User: The target is the CBS domain of rat H(+)/Cl(-) exchange transporter 3.

Target sequence: MRPRRSDPPLAVLTQDNMTVDDIENMINETSYNGFPVIMSKESQRLVGFALRRDLTIAIESARKK

Starting antibody Fv: VH: QVQLVQSGAEVKKPGASVKVSCKASGYNIIVHDLNWMRQAPGQGLEWMGWIIPVVGIITYADKFQGRVTFTLDTSISTAYMELSRLRSDDTAVYYCARRAYDENLSVYIDIWGQGTLVTVSS VL: DVVMTQSPLSLPVTLGQPASISCRSSQSLSKYYNPNALHWYLQKPGQSPQLLIYEVSNRFSGVPDRFSGSGSGTDFTLKISRVEAEDVGVYYCMQDLQLPFTFGQGTKLEIK

Computed backbone of the complex, before any changes:
């Protein structure tokens, strides 16, 4: 059961070291519909947004394997 | 105007590989998912896999795992699908298609490339 | 995998008459986080598929209001209130609830 309170600036995905577990934890710990994606923690350069719906689909597929 | 324009028809022999390109215009190719489908002559549509560019996730349908590779060159807004070890039942029209979200976060495949006929003949 | 089964597979229709196409999924397409992952496409002769209806019942931009979709769970229907000549082609339902995404077999609509 995820605890809850969330703060949008802290719910960010990072391209350079993102794992399936990292994505799954983000999904389970928040209720946001989308997540900003940055290039790295160092650059903080925004690349785009990833939708919770699509990440959930991808994670569920990966868990079946 | 949002478009996906694919490379031209190809004729290949069994055992060869084919690489189909899909060039996006009118939107940033990173923003939305890109899917690949194929359609054998007189048959239905078959999903081959997708890429979610913003997070670098690629998933291949099990049937194609090990024979298909998706790549993306963002500098020229072009995606590629390469299928190896071709056999005659790979003869099909191959499509790239954008799966996009709207302002209400509804998600659907809205734009298709024109299709690329790949013929594998012995 | 989610199997999508369409009926009928061949649908001859007189111009101006209604048409109805059924799509049944092997699993419910109603999930809490993704409630309506069922879409309808038309592939006109010699063309790529084009979106008609997304998320069960929403008409895509530019689609005439004679097209409507309905259903829930495992049973879905596309209706055309009055068939016109430009409606000829193959209709597909498609689910994007889970990977692999899957399509129905197609329903070929022809003018009789």
């Amino acid at each position: 059961m995820r605890p809850r309170r969330s703060d949008p600036p802290l719910a960010v995905l990072t391209q350079d070291n993102m794992t399936v577990d990292d994505i799954e934890n983000m999904i389970n710990e928040t209720s946001y519909n989308g997540f900003p994606v940055i290039m790295s923690k160092e650059s903080q350069r925004l690349v785009g947004f990833a939708l919770r719906r699509d990440l959930t689909i991808a994670i569920e597929s990966a868990r079946k394997k | 105007q949002v478009q996906l324009v694919q490379s031209g028809a190809e004729v290949k022999k069994p055992g060869a590989s084919v690489k189909v390109s899909c060039k996006a215009s009118g939107y940033n190719i990173i923003v939305h998912d890109l899917n690949w489908m194929r359609q054998a002559p007189g048959q239905g549509l078959e999903w081959m896999g997708w890429i979610i560019p913003v997070v670098g996730i690629i998933t291949y349908a099990d049937k194609f795992q090990g024979r298909v590779t998706f790549t993306l060159d963002t500098s020229i807004s072009t995606a590629y699908m390469e299928l190896s070890r071709l056999r005659s039942d790979d003869t099909a029209v191959y499509y790239c298609a954008r799966r996009a979200y709207d302002e209400n976060l509804s998600v659907y495949i809205d734009i298709w490339g024109q299709g690329t006929l790949v013929t594998v003949s012995s | 995998d989610v199997v999508m089964t369409q009926s009928p597979l061949s649908l001859p229709v007189t111009l101006g008459q209604p048409a109805s196409i059924s799509c049944r999924s092997s699993q419910s397409l109603s999930k809490y986080y993704n409630p309506n992952a069922l879409h309808w496409y038309l592939q006109k002769p010699g063309q790529s598929p084009q979106l008609l209806i997304y998320e069960v019942s929403n008409r895509f931009s530019g689609v005439p209001d004679r097209f409507s979709g309905s259903g829930s769970g495992t049973d879905f229907t596309l209706k055309i209130s009055r068939v016109e000549a430009e409606d000829v082609g193959v209709y597909y339902c498609m689910q994007d609830l889970q990977l692999p995404f899957t399509f129905g077999q197609g329903t070929k609509l022809e003018i009789k």

Reply: The structures and outcomes that follow are computed predictions rather than measurements, and real binding may differ.

User: Numbering each chain sequentially, what does heavy-chain V54S do?

Reply: Predicted affinity falls slightly. In CDR-H2, valine lies against target V37, V47, G48 and A50. Serine keeps the backbone hydrogen bond to target Q15 and adds a bond to the F49 backbone, but packs only against G48. The new bond probably does not repay the lost nonpolar contact.

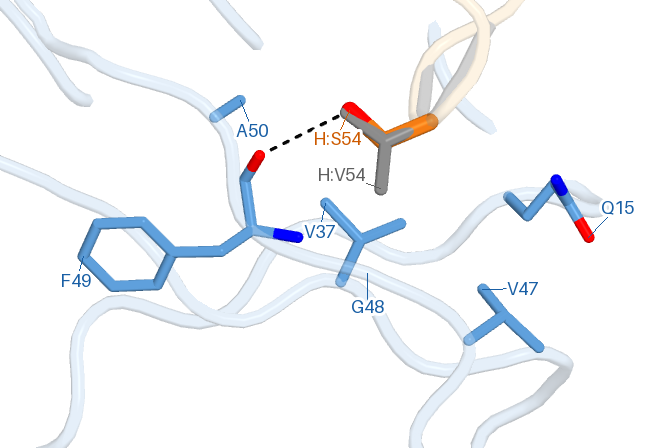
Heavy-chain V54S, with the old side chain gray, the new one orange, and target residues including Q15, V37 and F49 blue. Here and below, any dashes link polar atoms that lie close in one sampled model; only those that persist from model to model count as bonds in the text.

User: What about heavy-chain I30T?

Reply: It is predicted to be neutral. This CDR-H1 isoleucine only grazes target V47, so little is lost when threonine makes no lasting contact.

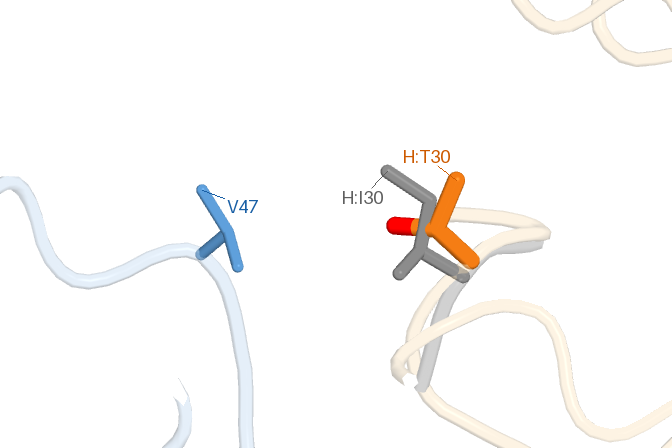
Heavy-chain I30T beside target V47.

User: And heavy-chain V55I with light-chain D96F?

Reply: This mutant comes out behind in the prediction. Isoleucine keeps valine's contact with target M18 and reaches L55, while neighboring heavy-chain V54 loses target A50. In CDR-L3, phenylalanine skims target R53 and I57, as aspartate does. The contacts do not reveal which change is costly.

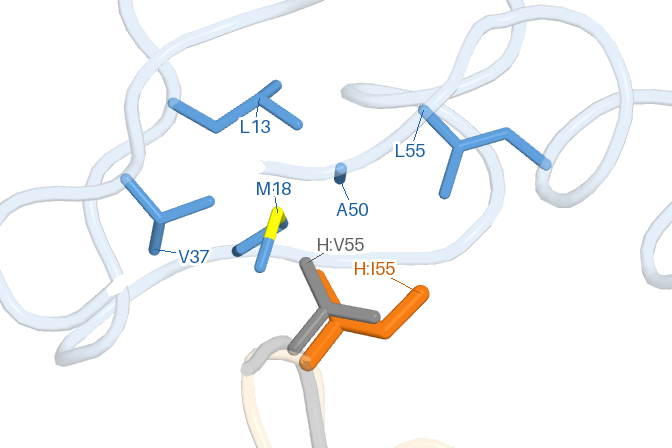
Heavy-chain V55I near target M18, A50 and L55.

User: How does heavy-chain W50Y fare with light-chain N34D and Q98W?

Reply: Predicted affinity falls sharply. In the template, heavy-chain W50 rests on target D54 and I57, light-chain N34 hydrogen-bonds to target R53, and light-chain Q98 is peripheral. The mutant cannot be placed reliably, so its contacts are unknown, though disturbing two contact residues at once is a plausible cause.

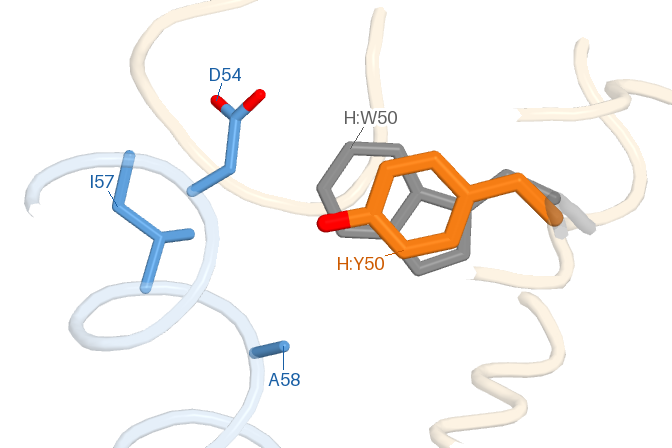
Heavy-chain W50Y with target D54, I57 and A58.

User: What happens with heavy-chain W50H alone?

Reply: It is predicted to destabilize the complex. No dependable binding arrangement emerges, but histidine is smaller and more polar than tryptophan, and probably cannot cover the target helix at D54 and I57 as well.

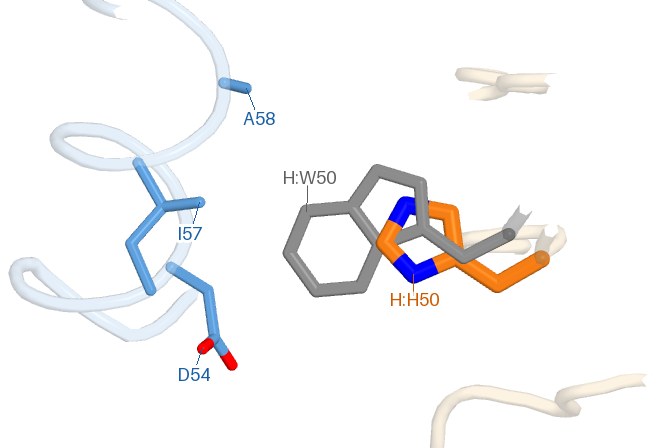
Heavy-chain W50H with target D54, I57 and A58.

User: What of heavy-chain V55I with light-chain K31Y?

Reply: This mutant is expected to be a weaker binder. In the template, the valine touches target M18 and the CDR-L1 lysine has no steady partner. The mutant's placement is too uncertain to explain the loss. Both mutants carrying V55I fall behind, but neither isolates it.

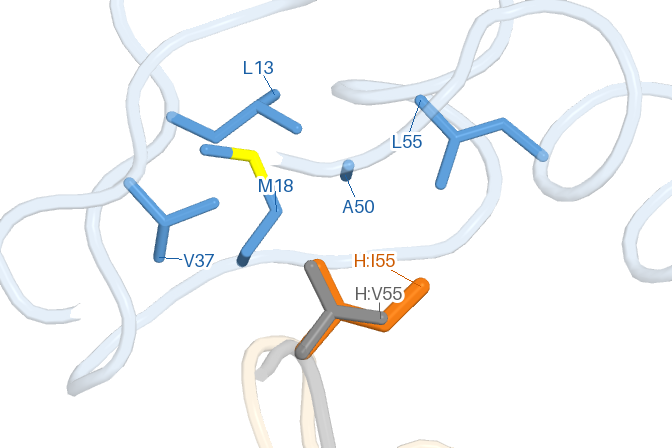
Heavy-chain V55I among target L13, M18 and L55.

User: Suppose heavy-chain D33N and L105G are combined?

Reply: The pair is predicted to be neutral. In CDR-H1, asparagine replaces a negative charge near target D54 with a hydrogen bond. In CDR-H3, glycine gives up leucine's packing against target N33 and L51. A gain and a loss may be cancelling.

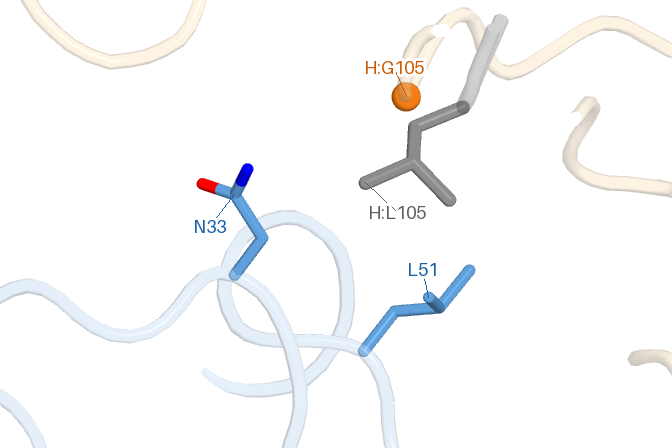
Heavy-chain L105G near target N33 and L51.

User: What does light-chain L99Q do?

Reply: It is predicted to be deleterious. This CDR-L3 leucine sits against target I57 and S61 on the helix. The mutant's contacts cannot be modelled with confidence, but a polar amide likely suits that spot less well.

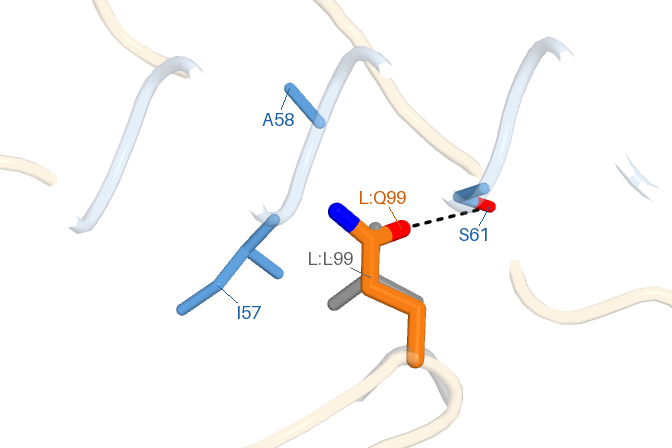
Light-chain L99Q beside target I57, A58 and S61.

User: How about heavy-chain I57F with light-chain Y32K and Y33F?

Reply: Predicted affinity rises, and this mutant becomes the template. Heavy-chain F57 in CDR-H2 keeps the contact with target A58 and extends to I23, plausibly covering more hydrophobic surface. In CDR-L1, light-chain F33 trades tyrosine's contact with target T56 and hydrogen bond to E60 for packing against S31 and R52 and a backbone hydrogen bond to R53. Light-chain position 32 has no stable contact either way. No single change can take the credit.

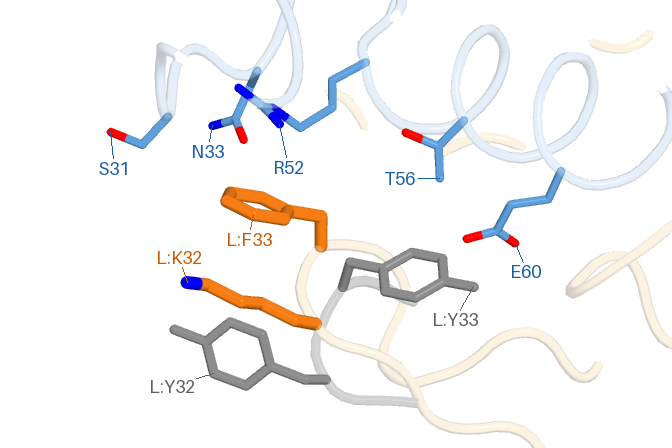
Light-chain Y33F and Y32K with target S31, R52, T56 and E60.

User: And heavy-chain V55L and S106D with light-chain K31H?

Reply: Predicted affinity holds about level, so the template stays. Leucine adds target M18 and A50 to valine's contact with L55, while heavy-chain position 106 still just brushes target R53. Histidine loses the salt bridge that light-chain K31 makes with target E60 in this template, perhaps offsetting the extra packing.

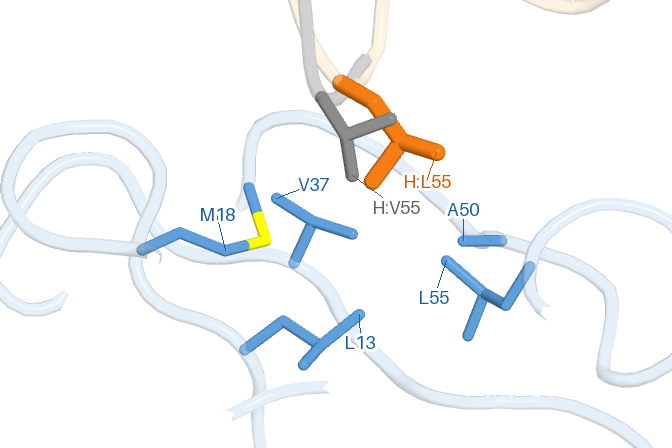
Heavy-chain V55L among target M18, A50 and L55.

User: What about light-chain L97V?

Reply: It is predicted to be neutral and is not kept. Both side chains only graze target I57 from CDR-L3, and contact shifts elsewhere bring no net gain.

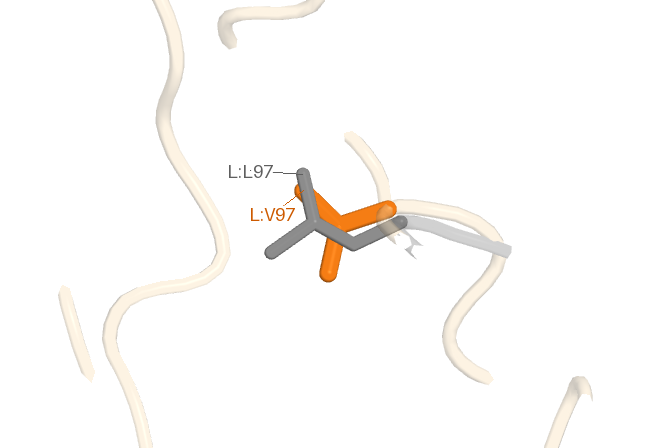
Close-up of light-chain L97V.

User: What does heavy-chain D33N do by itself?

Reply: It is predicted to stabilize the complex and joins the template. Aspartate puts a negative charge next to target D54, whereas the similarly sized, uncharged asparagine hydrogen-bonds to it. Heavy-chain R99 also gains packing against that target aspartate. Relief of repulsion is a likely contributor, and L105G may have masked the benefit earlier, although the template differed.

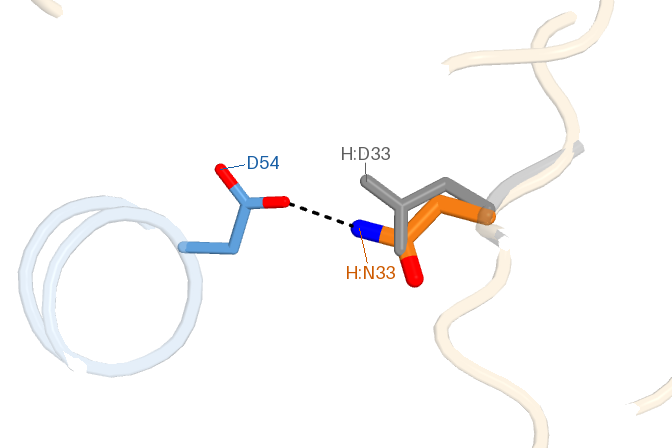
Heavy-chain D33N facing target D54.

User: And light-chain L97V on this template?

Reply: The prediction is essentially unchanged, and the template stays. Valine, like leucine, hardly reaches target I57. Light-chain F101 gains contact with that residue, while heavy-chain V55 loses target L55.

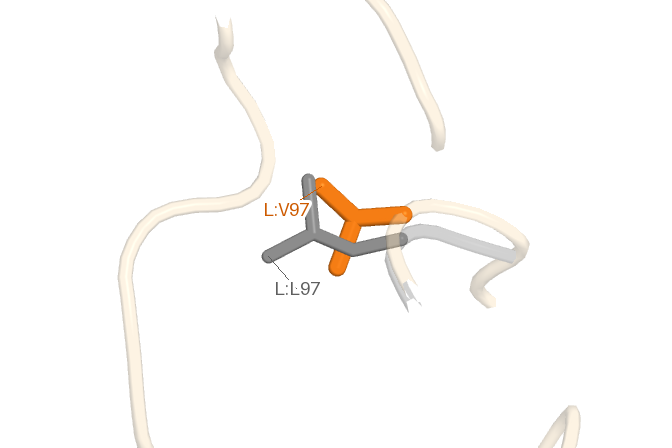
The site of light-chain L97V.

User: How do heavy-chain T59D and L105S fare with light-chain K31R?

Reply: They come out behind in the prediction. Aspartate, like threonine, stays at the fringe near target S61, serine retains leucine's contact with target N33, and arginine preserves the salt bridge to target E60. Those contacts explain little, though heavy-chain I52 and V55 lose their packing against target D54 and L55, respectively.

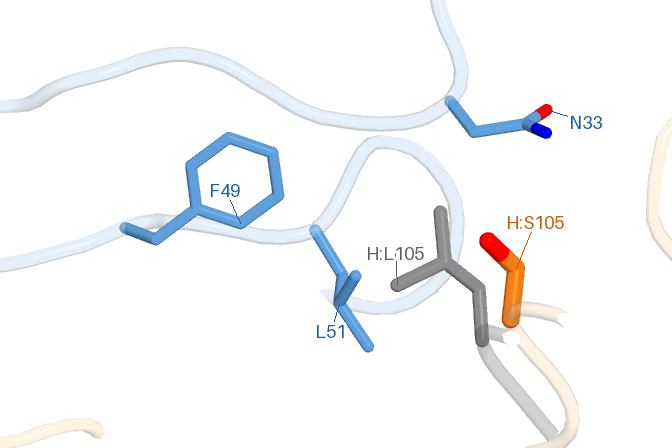
Heavy-chain L105S near target N33, F49 and L51.

User: What about heavy-chain I30T, N33E and I52M?

Reply: Together they are predicted to be neutral and are not carried forward. Threonine drops a marginal contact with target V47. Glutamate packs against target D54 but replaces the hydrogen bond with a like charge. In CDR-H2, methionine extends isoleucine's contact with target D54 to L55 and A58, which may compensate.

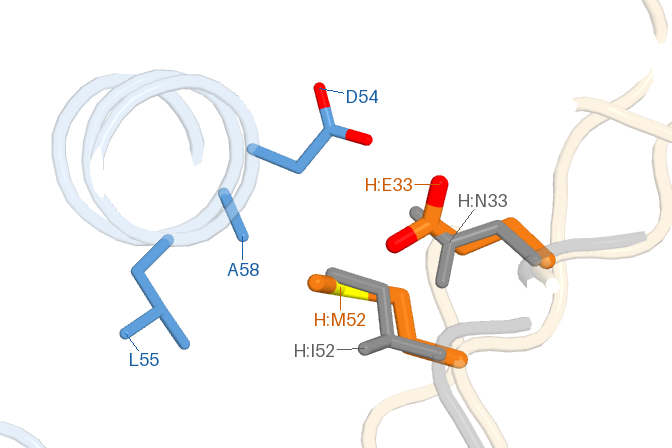
Heavy-chain I52M and N33E with target D54, L55 and A58.

User: And heavy-chain V55D with light-chain F33N?

Reply: Predicted affinity falls. Aspartate keeps target M18 but loses L55, and brings a charge into nonpolar surroundings. Asparagine gives up phenylalanine's packing against target R52 and the backbone hydrogen bond to R53. Either change could account for the loss.

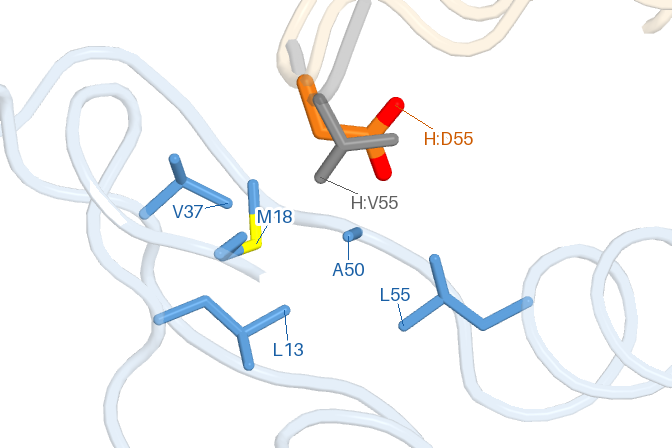
Heavy-chain V55D among target M18, V37 and L55.

User: What happens when heavy-chain S106K accompanies light-chain L97V?

Reply: This mutant is expected to be a stronger binder, and both changes enter the template. Lysine in CDR-H3 brushes target R53, where serine has no steady contact, and valine still only grazes target I57. Since L97V alone is neutral on the same template, S106K appears to matter, by itself or in combination. The contacts do not show why: light-chain F101 gains target I57, but does so with L97V alone too.

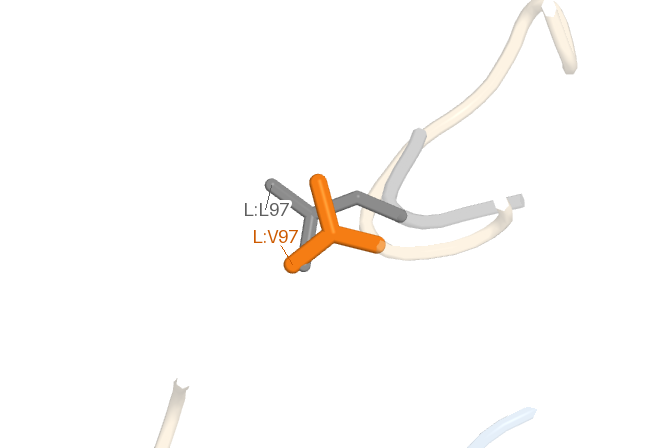
Light-chain L97V in close-up.

User: How about heavy-chain I52F with light-chain Q98R?

Reply: It comes out about even in the prediction, leaving the template as it is. Phenylalanine adds target A50 and L55 to the D54 contact, and arginine turns a peripheral position into a salt bridge with target E60. However, heavy-chain N33 loses its hydrogen bond to target D54, and heavy-chain V54 and F57 each lose some packing. The larger ring may be displacing its neighbors.

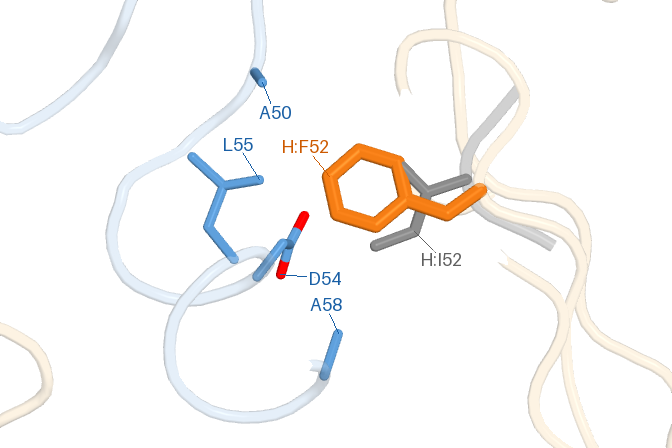
Heavy-chain I52F beside target A50, D54 and L55.

User: And heavy-chain F57I with light-chain K31V and N34W?

Reply: These changes are predicted to destabilize the complex. Heavy-chain F57 nestles against target V20, I23, L55 and I59, a hydrophobic patch that isoleucine scarcely reaches. Valine removes the salt bridge to target E60. Tryptophan spreads over target R52, R53 and T56 but lacks asparagine's hydrogen bond to R53, and adjacent light-chain F33 loses its packing. Any of these losses could contribute.

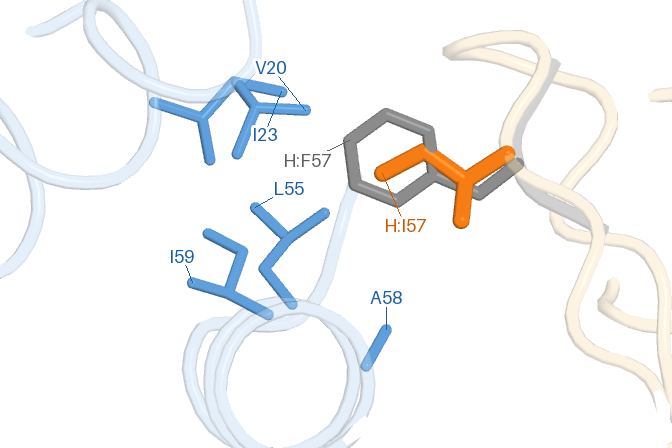
Heavy-chain F57I with target V20, I23, L55 and I59.

User: Which design is best overall?

Reply: It is the template carrying heavy-chain D33N, I57F and S106K with light-chain Y32K, Y33F and L97V. It comes out far ahead of the start in the prediction, with moderate confidence in its interface.

Final sequence: VH: QVQLVQSGAEVKKPGASVKVSCKASGYNIIVHNLNWMRQAPGQGLEWMGWIIPVVGFITYADKFQGRVTFTLDTSISTAYMELSRLRSDDTAVYYCARRAYDENLKVYIDIWGQGTLVTVSS VL: DVVMTQSPLSLPVTLGQPASISCRSSQSLSKKFNPNALHWYLQKPGQSPQLLIYEVSNRFSGVPDRFSGSGSGTDFTLKISRVEAEDVGVYYCMQDVQLPFTFGQGTKLEIK

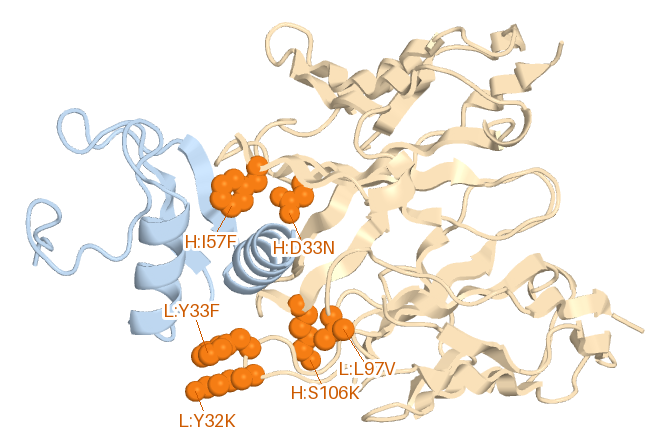
The whole final complex, with the target pale blue, the binder pale orange, and side chains that differ from the start as orange spheres.

User: What does this target want from a binder?

Reply: The predictions favor nonpolar cover of its helices and strands. That means tryptophan at heavy-chain 50 and leucine at light-chain 99 around target I57, valine at heavy-chain 54 against target V37 and A50, and heavy-chain Y101 and L105 over target L51. Phenylalanine appears to suit heavy-chain 57, facing target I23 and L55, and light-chain 33, facing target R52, though both are judged only alongside other changes.

The favored polar contacts complement the target's charges. Target D54 pairs with heavy-chain R99 and an uncharged heavy-chain N33, target R53 with light-chain N34 and E55, and target E60 with light-chain K31. Lysine at heavy-chain 106 is also favored alongside light-chain V97, for unclear reasons.

The predictions argue against smaller or more polar replacements at heavy-chain 50 and 54 or light-chain 99, and against aspartate at heavy-chain 33 and possibly 55. Extra packing from heavy-chain 52 or 55 brings no predicted gain in the combinations tried, where new contacts come with the loss of existing ones.